Biochemist: How does a nanobody grip a surface where acidic side chains lie among exposed aromatic rings? Burying a charge is costly without a partner, while rings favor nonpolar company.

The target is a GFA family protein from Zavarzinia: MSDAPARPVTAADPLTGSCLCGAVRYRITAAPNSVSHCHCTLCRKAAGAGFVTWATVPRAAFALEGRVTEYAWSPRSRRQFCARCGSQLTFRFVELAEEIDFTCATLDDPSRISPEYHTWVSKQLPWIVLGEDNIPHYAEWGVDSVPEGA

The starting nanobody is: QVQLQESGGGLVQPGGSLRLSCAASGDFLKMKSVGWYRQAPGHQRELVAVKMGPRRLSYTESVKGRFTISRDNARKMVYLQMNSLKPEDTAVYYCNADKEFWGFSYSSEYMYWGQGTQVTVSS

Modelled complex:
């Protein structure tokens, strides 16, 4: 197994990523504050995926070019996705204006980050079988906020 | 249902420290986030610090590096350690808990507030 450390994230060696069609591109110039796998129902439905890996960075360290569409499931959160191809790219809380999350699966080189924990494993799909990854698994502290039948 | 009661406010000199405490009763462990807000005279109530779920901590910019929120589930307590206090930190500080924080609730059914504790930083 490789012990090589990931290259530091800096303005001189940023993380970069894009949507599926390439029309939206982004760069990150500071190391993420948090990287996690979210199994909640909202993330699953928004991405059409079993779970979504998010990294949280300062808003000032995140730059995006290209046209996105923004969706507000509630007044307190916003999700952005590519206006052309629909790739989910960002999430933010309105009250936390200085932070933004991005989807790690859309990075050009995802190996430059390492997830630190799982959240909402109480909503983990029963047919998603995960191996041991030696990071904390949190059942949840929240109520699932997806309306019935949505 | 949760009831919240703050303590630890007071008068302090600029550069000083205070530790605010928030004692909870009832369904504290069901709360998805805990936080501190503050309101100065003539101003809207503003977010100071929030702890969302098990690991995510966020602070308003003016207090980063000076204030620390923590949550003690065993004792049903929320704390705000305030260091390097400035006159502009003068406000009533409110403890908050939110059952439905995950991007969703301005509903009063899901948000719970303490009565507030006054912090005064003399100039």
């Amino acid at each position: 197994m490789s012990d090589a450390p990931a290259r530091p994230v800096t303005a001189a060696d940023p993380l970069t990523g894009s949507c599926l069609c390439g029309a939206v591109r982004y760069r990150i110039t500071a190391a993420p504050n948090s990287v996690s796998h979210c199994h909640c129902t909202l993330c699953r439905k928004a991405a059409g995926a079993g779970f979504v890996t998010w990294a949280t960075v300062p808003r000032a360290a995140f730059a995006l070019e290209g046209r996105v569409t923004e969706y507000a499931w509630s007044p307190r959160s916003r999700r952005q996705f590519c206006a052309r191809c629909g790739s989910q790219l960002t999430f933010r809380f309105v009250e936390l204006a200085e932070e933004i999350d991005f989807t790690c699966a859309t990075l050009d080189d995802p190996s430059r980050i390492s997830p630190e924990y799982h959240t909402w494993v109480s909503k983990q799909l029963p047919w998603i079988v995960l191996g041991e990854d030696n990071i904390p698994h949190y059942a949840e502290w929240g109520v699932d906020s997806v309306p019935e039948g949505a | 249902q949760v009831q919240l009661q703050e303590s630890g406010g007071g008068l302090v000199q600029p550069g000083g420290s205070l530790r605010l405490s928030c004692a909870a009763s009832g369904d504290f462990l069901k709360m998805k986030s805990v936080g501190w807000y503050r309101q100065a005279p003539g101003h809207q109530r503003e977010l100071v610090a929030v702890k969302m779920g098990p690991r995510r901590l966020s602070y308003t910019e003016s207090v980063k590096g000076r204030f620390t929120i923590s949550r003690d589930n065993a004792r049903k307590m929320v704390y705000l350690q305030m260091n390097s206090l400035k006159p502009e930190d003068t406000a009533v500080y409110y403890c908050n808990a939110d059952k439905e924080f995950w991007g969703f609730s301005y509903s009063s059914e899901y948000m719970y507030w303490g009565q507030g504790t006054q912090v005064t930083v003399s100039s």

Structural biologist: The structures and binding effects here all come from computed models rather than measurements. Numbering is sequential along each chain, with no antibody scheme. Mutations are always in the binder, made on the best design so far, the template.

Biochemist: Ser58 in CDR2 touches target Leu96 and hydrogen-bonds to Glu99; Gly103 in CDR3 makes backbone hydrogen bonds to target Ser74 and Ser77. Would you expect S58Y/G103F to loosen the hold?

Structural biologist: No, the predicted hold tightens, and this becomes the template. Tyr58 lies against target Leu96, Glu98 and Glu99, hydrogen-bonding to the Ala97 and Glu98 backbone. Phe103 reaches target Leu42 and Trp73. Both rings plausibly bury more surface, though their contributions are inseparable.

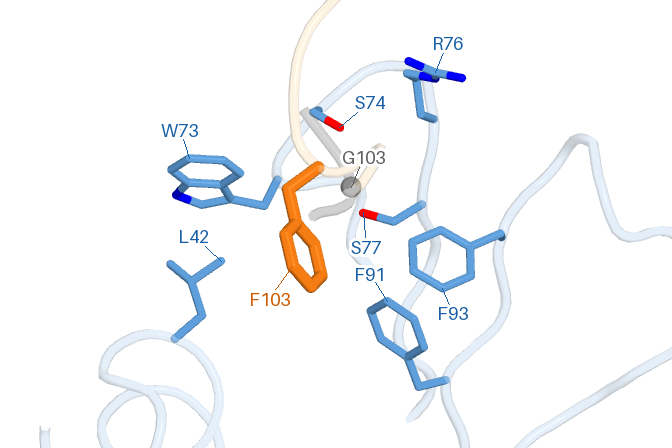
G103F near target Leu42, Trp73 and Ser74, with the old side chain gray, the new orange and target residues blue. These views use one predicted model apiece and draw its polar contacts as dashes; the text goes by what most predictions agree on, which may be fewer bonds.

Biochemist: Leu29 has no steady contact, while Tyr106 rests on target Pro75, Arg76 and Glu95. Does L29I/Y106L enhance binding?

Structural biologist: No, predicted binding is essentially unaltered, so the template stays. Ile29 grazes target Val143, and Leu106 skims Ser74 and Pro75. The tyrosine's packing appears dispensable.

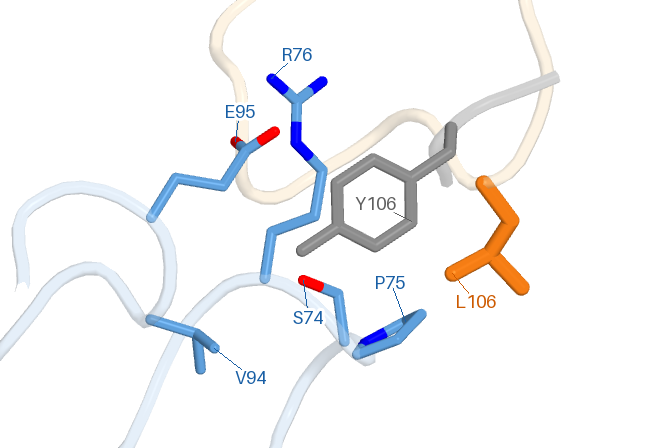
Y106L near target Pro75, Arg76 and Glu95.

Biochemist: Tyr58 covers the target's Leu96 to Glu99 stretch, and Asp98 pairs with target Arg76. How does Y58R/D98N alter the interaction?

Structural biologist: It is greatly diminished in the prediction. No reliable pose emerges, so I can only infer that losing both ring and salt bridge is costly.

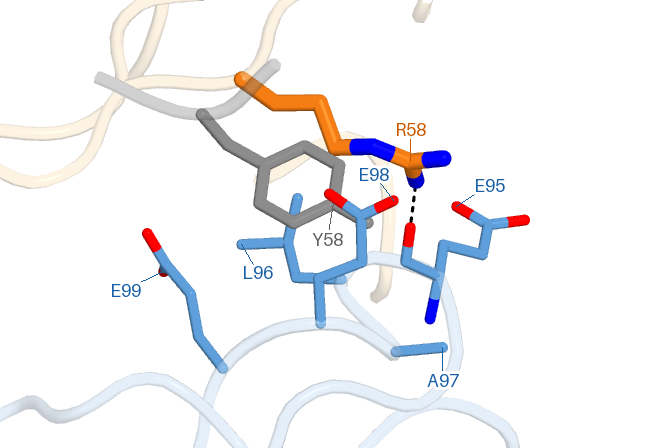
Y58R near target Leu96, Glu98 and Glu99.

Biochemist: Leu29 and Ser107 lack steady contacts, and Leu57 brushes target Glu99. Where does L29N/L57P/S107A stand against the template?

Structural biologist: Ahead in predicted binding, so it takes over. Asn29 grazes target Val143 and Asp144, Pro57 still brushes Glu99, and Ala107 finds no partner. Binder Pro54 gains packing on target Tyr117 and Trp141, while binder Arg55 and Arg56 lose some contacts. Proline may reshape CDR2, but the mutated residues' contacts don't explain the gain.

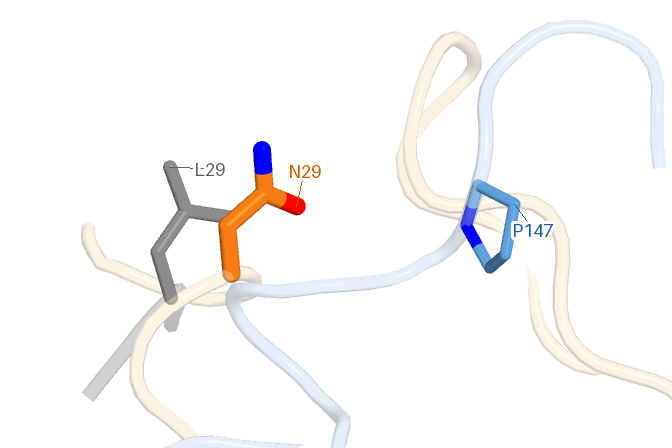
L29N near target Pro147.

Biochemist: Trp102 contacts target Arg76, Phe93, Glu95 and Leu96; Tyr58 and Asp98 have their earlier partners. Is Y58H/D98N/W102Y a stronger or weaker candidate?

Structural biologist: Weaker, the models suggest. His58 packs similarly but loses the hydrogen bonds to the target backbone, Asn98 holds target Arg76 by just a hydrogen bond, and Tyr102 loses target Leu96. Any of these could contribute.

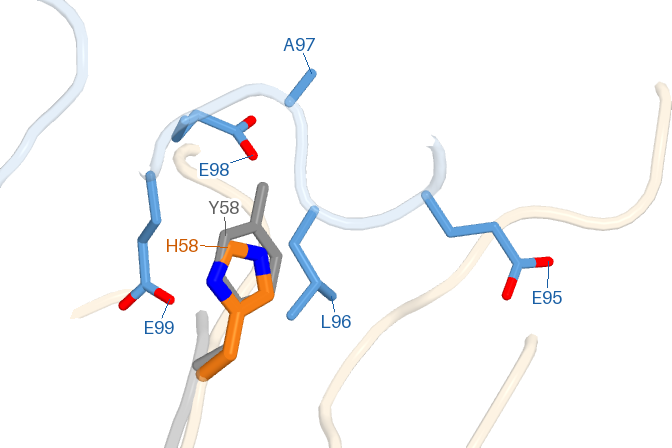
Y58H near target Leu96, Glu98 and Glu99.

Biochemist: Phe101 leans on target Trp120 and Trp141, and Phe104 grazes target Leu42 and Trp73. F101S/F104T: keep or toss?

Structural biologist: Keep; predicted binding improves, making this the template. Ser101 hydrogen-bonds to target Arg76, and Thr104 brushes Ser74. Binder Phe103 leaves target Leu42 and Phe93 for Trp141. Shedding the rings may let CDR3 settle differently.

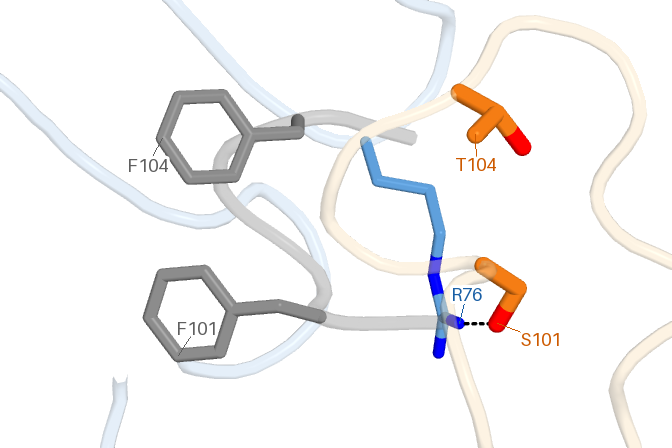
F101S/F104T near target Arg76, with the old binder laid onto the new pose.

Biochemist: Ser101 has that bond to target Arg76, which binder Met111 lightly touches. Should S101F/M111R loosen the hold?

Structural biologist: No, the modelled hold is unchanged, and so is the template. Phe101 finds no steady contact. Arg111 forms a salt bridge with target Glu95 but approaches Arg76, so attraction and repulsion may cancel.

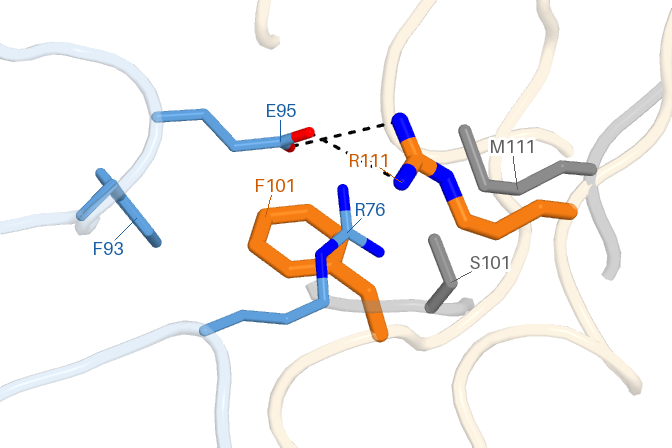
S101F/M111R near target Arg76, Phe93 and Glu95.

Biochemist: Ser105 skims target Trp73, Ser74 and Pro75. Is binding enhanced by mutating it alongside that pair, as S101F/S105E/M111R?

Structural biologist: No, computed binding is about the same, and the template stays. Glu105 rests on target Pro75, Phe101 makes a backbone hydrogen bond with target Arg76, and Arg111 meets the same mixed charges. The glutamate gains no salt bridge, perhaps why it adds little.

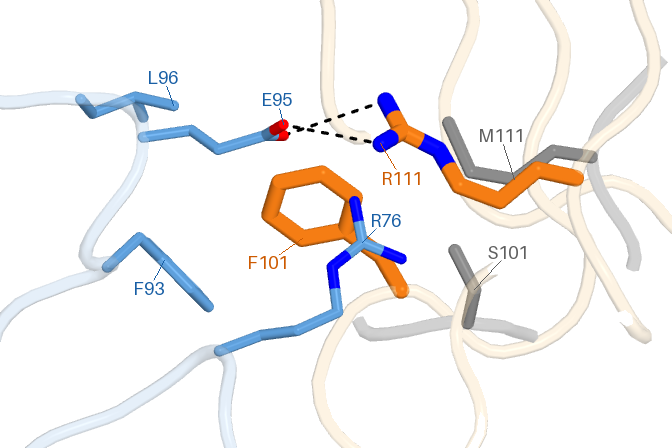
S101F/M111R near target Arg76, Glu95 and Leu96.

Biochemist: Pro54 nestles among target Tyr117, Tyr138 and Trp141. Tyr58 still covers the target's Leu96 loop, and Asp98 pairs with Arg76. What does P54F/Y58S/D98N do to the interaction?

Structural biologist: It sharply diminishes the predicted interaction, leaving no trustworthy pose. Ser58 is compatible with a pose in the starting design, so crowding at position 54 or the lost charge probably contributes.

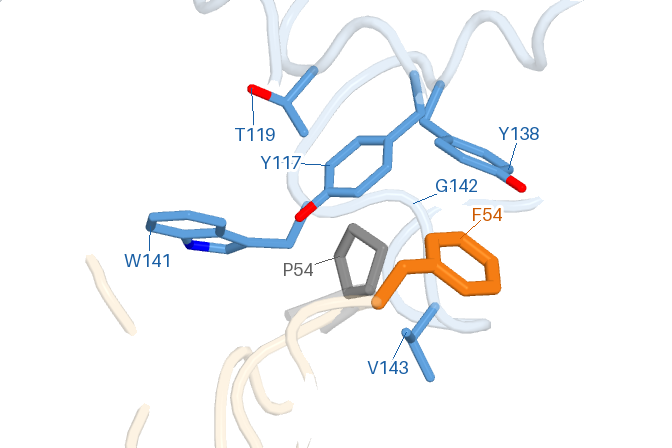
P54F near target Tyr117, Tyr138 and Trp141.

Biochemist: Lys32 touches target Trp120 and pairs with Glu140. Val50 contacts target Leu96, and Arg55 bridges target Glu99 and Asp101 while lying against Trp141. Where does K32I/V50Y/R55I stand?

Structural biologist: Far behind the template, by prediction, with no dependable pose. Isoleucines cannot replace those salt bridges, and tyrosine may not fit at position 50.

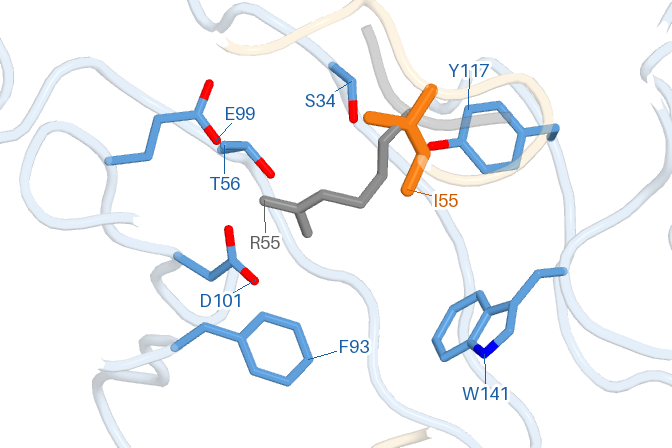
R55I near target Glu99, Asp101 and Trp141.

Biochemist: Take Tyr58, on the target's Leu96 loop, and Asp98, opposite target Arg76. Is Y58Q/D98N stronger or weaker?

Structural biologist: Much weaker in the models, which cannot place it confidently. Glutamine offers hydrogen bonds but presumably cannot replace the ring's packing, though the lost charge could equally be responsible.

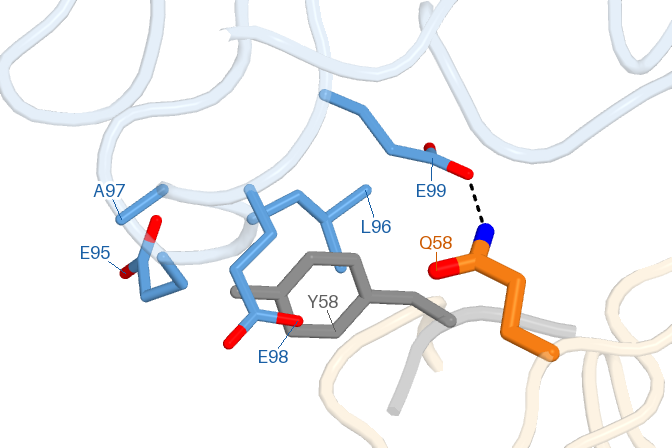
Y58Q near target Leu96, Glu98 and Glu99.

Biochemist: Lys32 meets target Trp120 and Glu140, and Pro54 sits in the target's aromatic cluster. K32S/P54Y: keep or toss?

Structural biologist: Toss; predicted binding worsens greatly. Ser32 touches target Trp141 but has no salt bridge. Tyr54 keeps the aromatic contacts and adds target Gly142, while binder Arg56 loses its backbone bond with target Ser34. Lost charge pairing or a displaced CDR2 may outweigh the added surface.

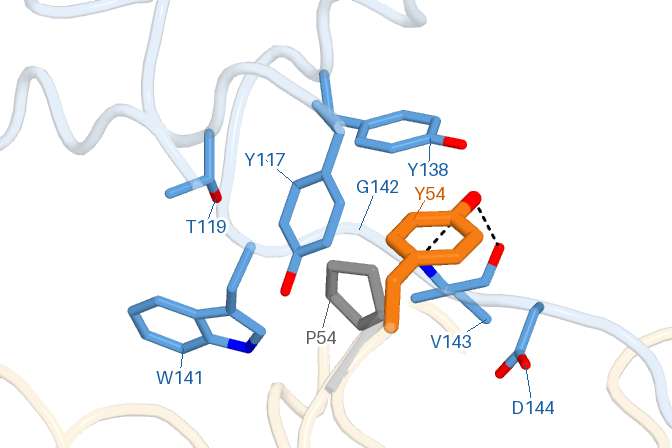
P54Y near target Tyr117, Tyr138, Trp141 and Gly142.

Biochemist: Ser101 bonds to target Arg76, and Phe103 rests on target Trp141. Would S101Q/F103Y loosen the hold?

Structural biologist: No, the expected hold is unchanged, and the template remains. Gln101 contacts target Trp120 and Trp141. Tyr103 adds packing against target Leu42, Phe91 and Phe93, plus hydrogen bonds including one to Trp120. Losses elsewhere, including binder Arg56's salt bridge to target Glu116, may offset these gains.

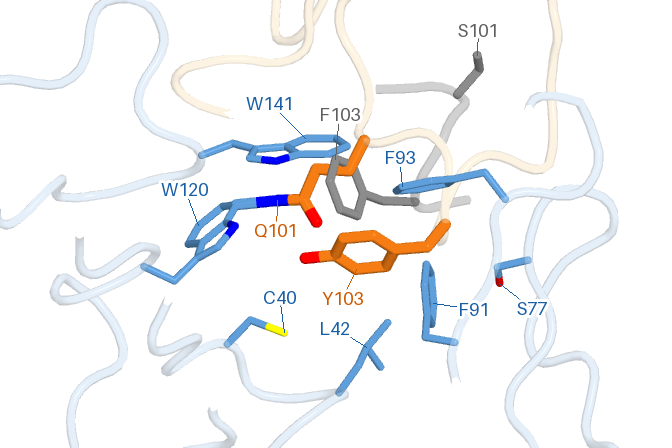
S101Q/F103Y near target Leu42, Phe93, Trp120 and Trp141.

Biochemist: Arg55 pairs with target Glu99 and Asp101; Arg56 engages target Asn33, Ser34 and Glu116. How does R55Q/R56S alter the interaction?

Structural biologist: The computed interaction is greatly diminished. The pose shifts: Gln55 bonds to target Ser34 and stays against Trp141, while Ser56 has no steady partner. This acidic patch seems to need positive charge from at least one arginine.

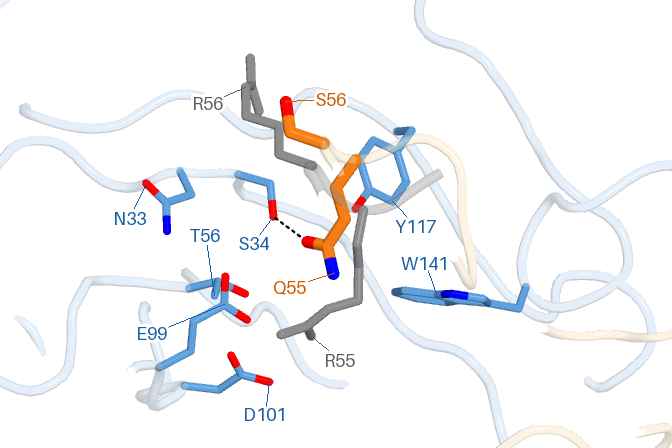
R55Q/R56S near target Ser34, Glu99, Asp101 and Trp141.

Biochemist: With Arg55 on those target acids, Ser101 on target Arg76 and Phe103 on target Trp141, where does R55V/S101P/F103G stand?

Structural biologist: Far behind in predicted binding. Val55 touches target Tyr117, Pro101 meets target Trp120, and Gly103 makes only glancing contacts. Binder Arg56 switches from target Glu116 to Glu99, apparently too little to repay the lost charge and packing.

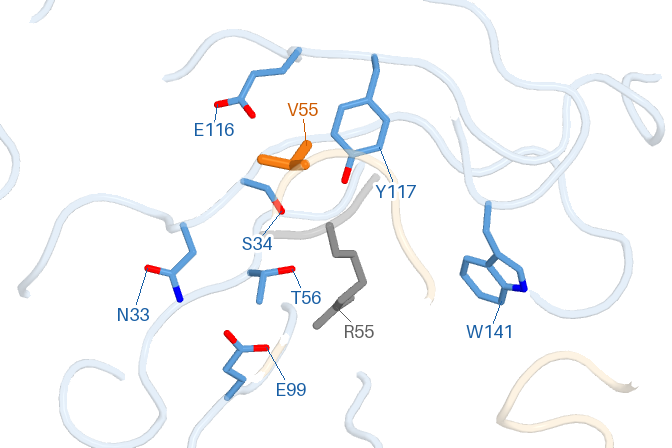
R55V near target Glu99, Glu116 and Tyr117.

Biochemist: Which design comes out best?

Structural biologist: The template carrying L29N/L57P/S58Y/F101S/G103F/F104T/S107A. It is predicted to bind far better than the start, with a confidently modelled interface.

Its sequence is: QVQLQESGGGLVQPGGSLRLSCAASGDFNKMKSVGWYRQAPGHQRELVAVKMGPRRPYYTESVKGRFTISRDNARKMVYLQMNSLKPEDTAVYYCNADKESWFTSYASEYMYWGQGTQVTVSS

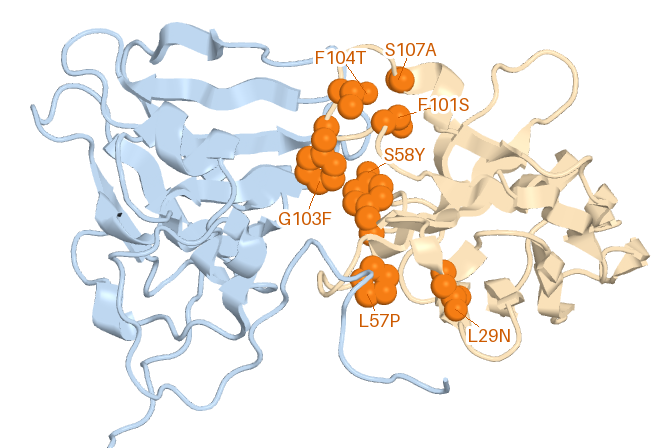
The final complex, with the target pale blue, the binder pale orange and side chains differing from the start as orange spheres.

Biochemist: What does this target want from a binder?

Structural biologist: The predictions favor matched charges around snug packing. Binder Lys32 pairs with target Glu140, Arg55 with target Glu99 and Asp101, Arg56 with target Glu116, and Asp98 with target Arg76. They favor compact Pro54 in the target's aromatic cluster and Tyr58 along its Leu96 loop. In CDR3, they favor aromatic Trp102 and Phe103 against target Phe93 and Trp141 respectively, while binder positions 101, 105, 106 and 111 tolerate some variation.

They argue against neutralizing those charges, enlarging Pro54 or replacing Tyr58, although these mutations always come in combinations, so individual blame remains uncertain.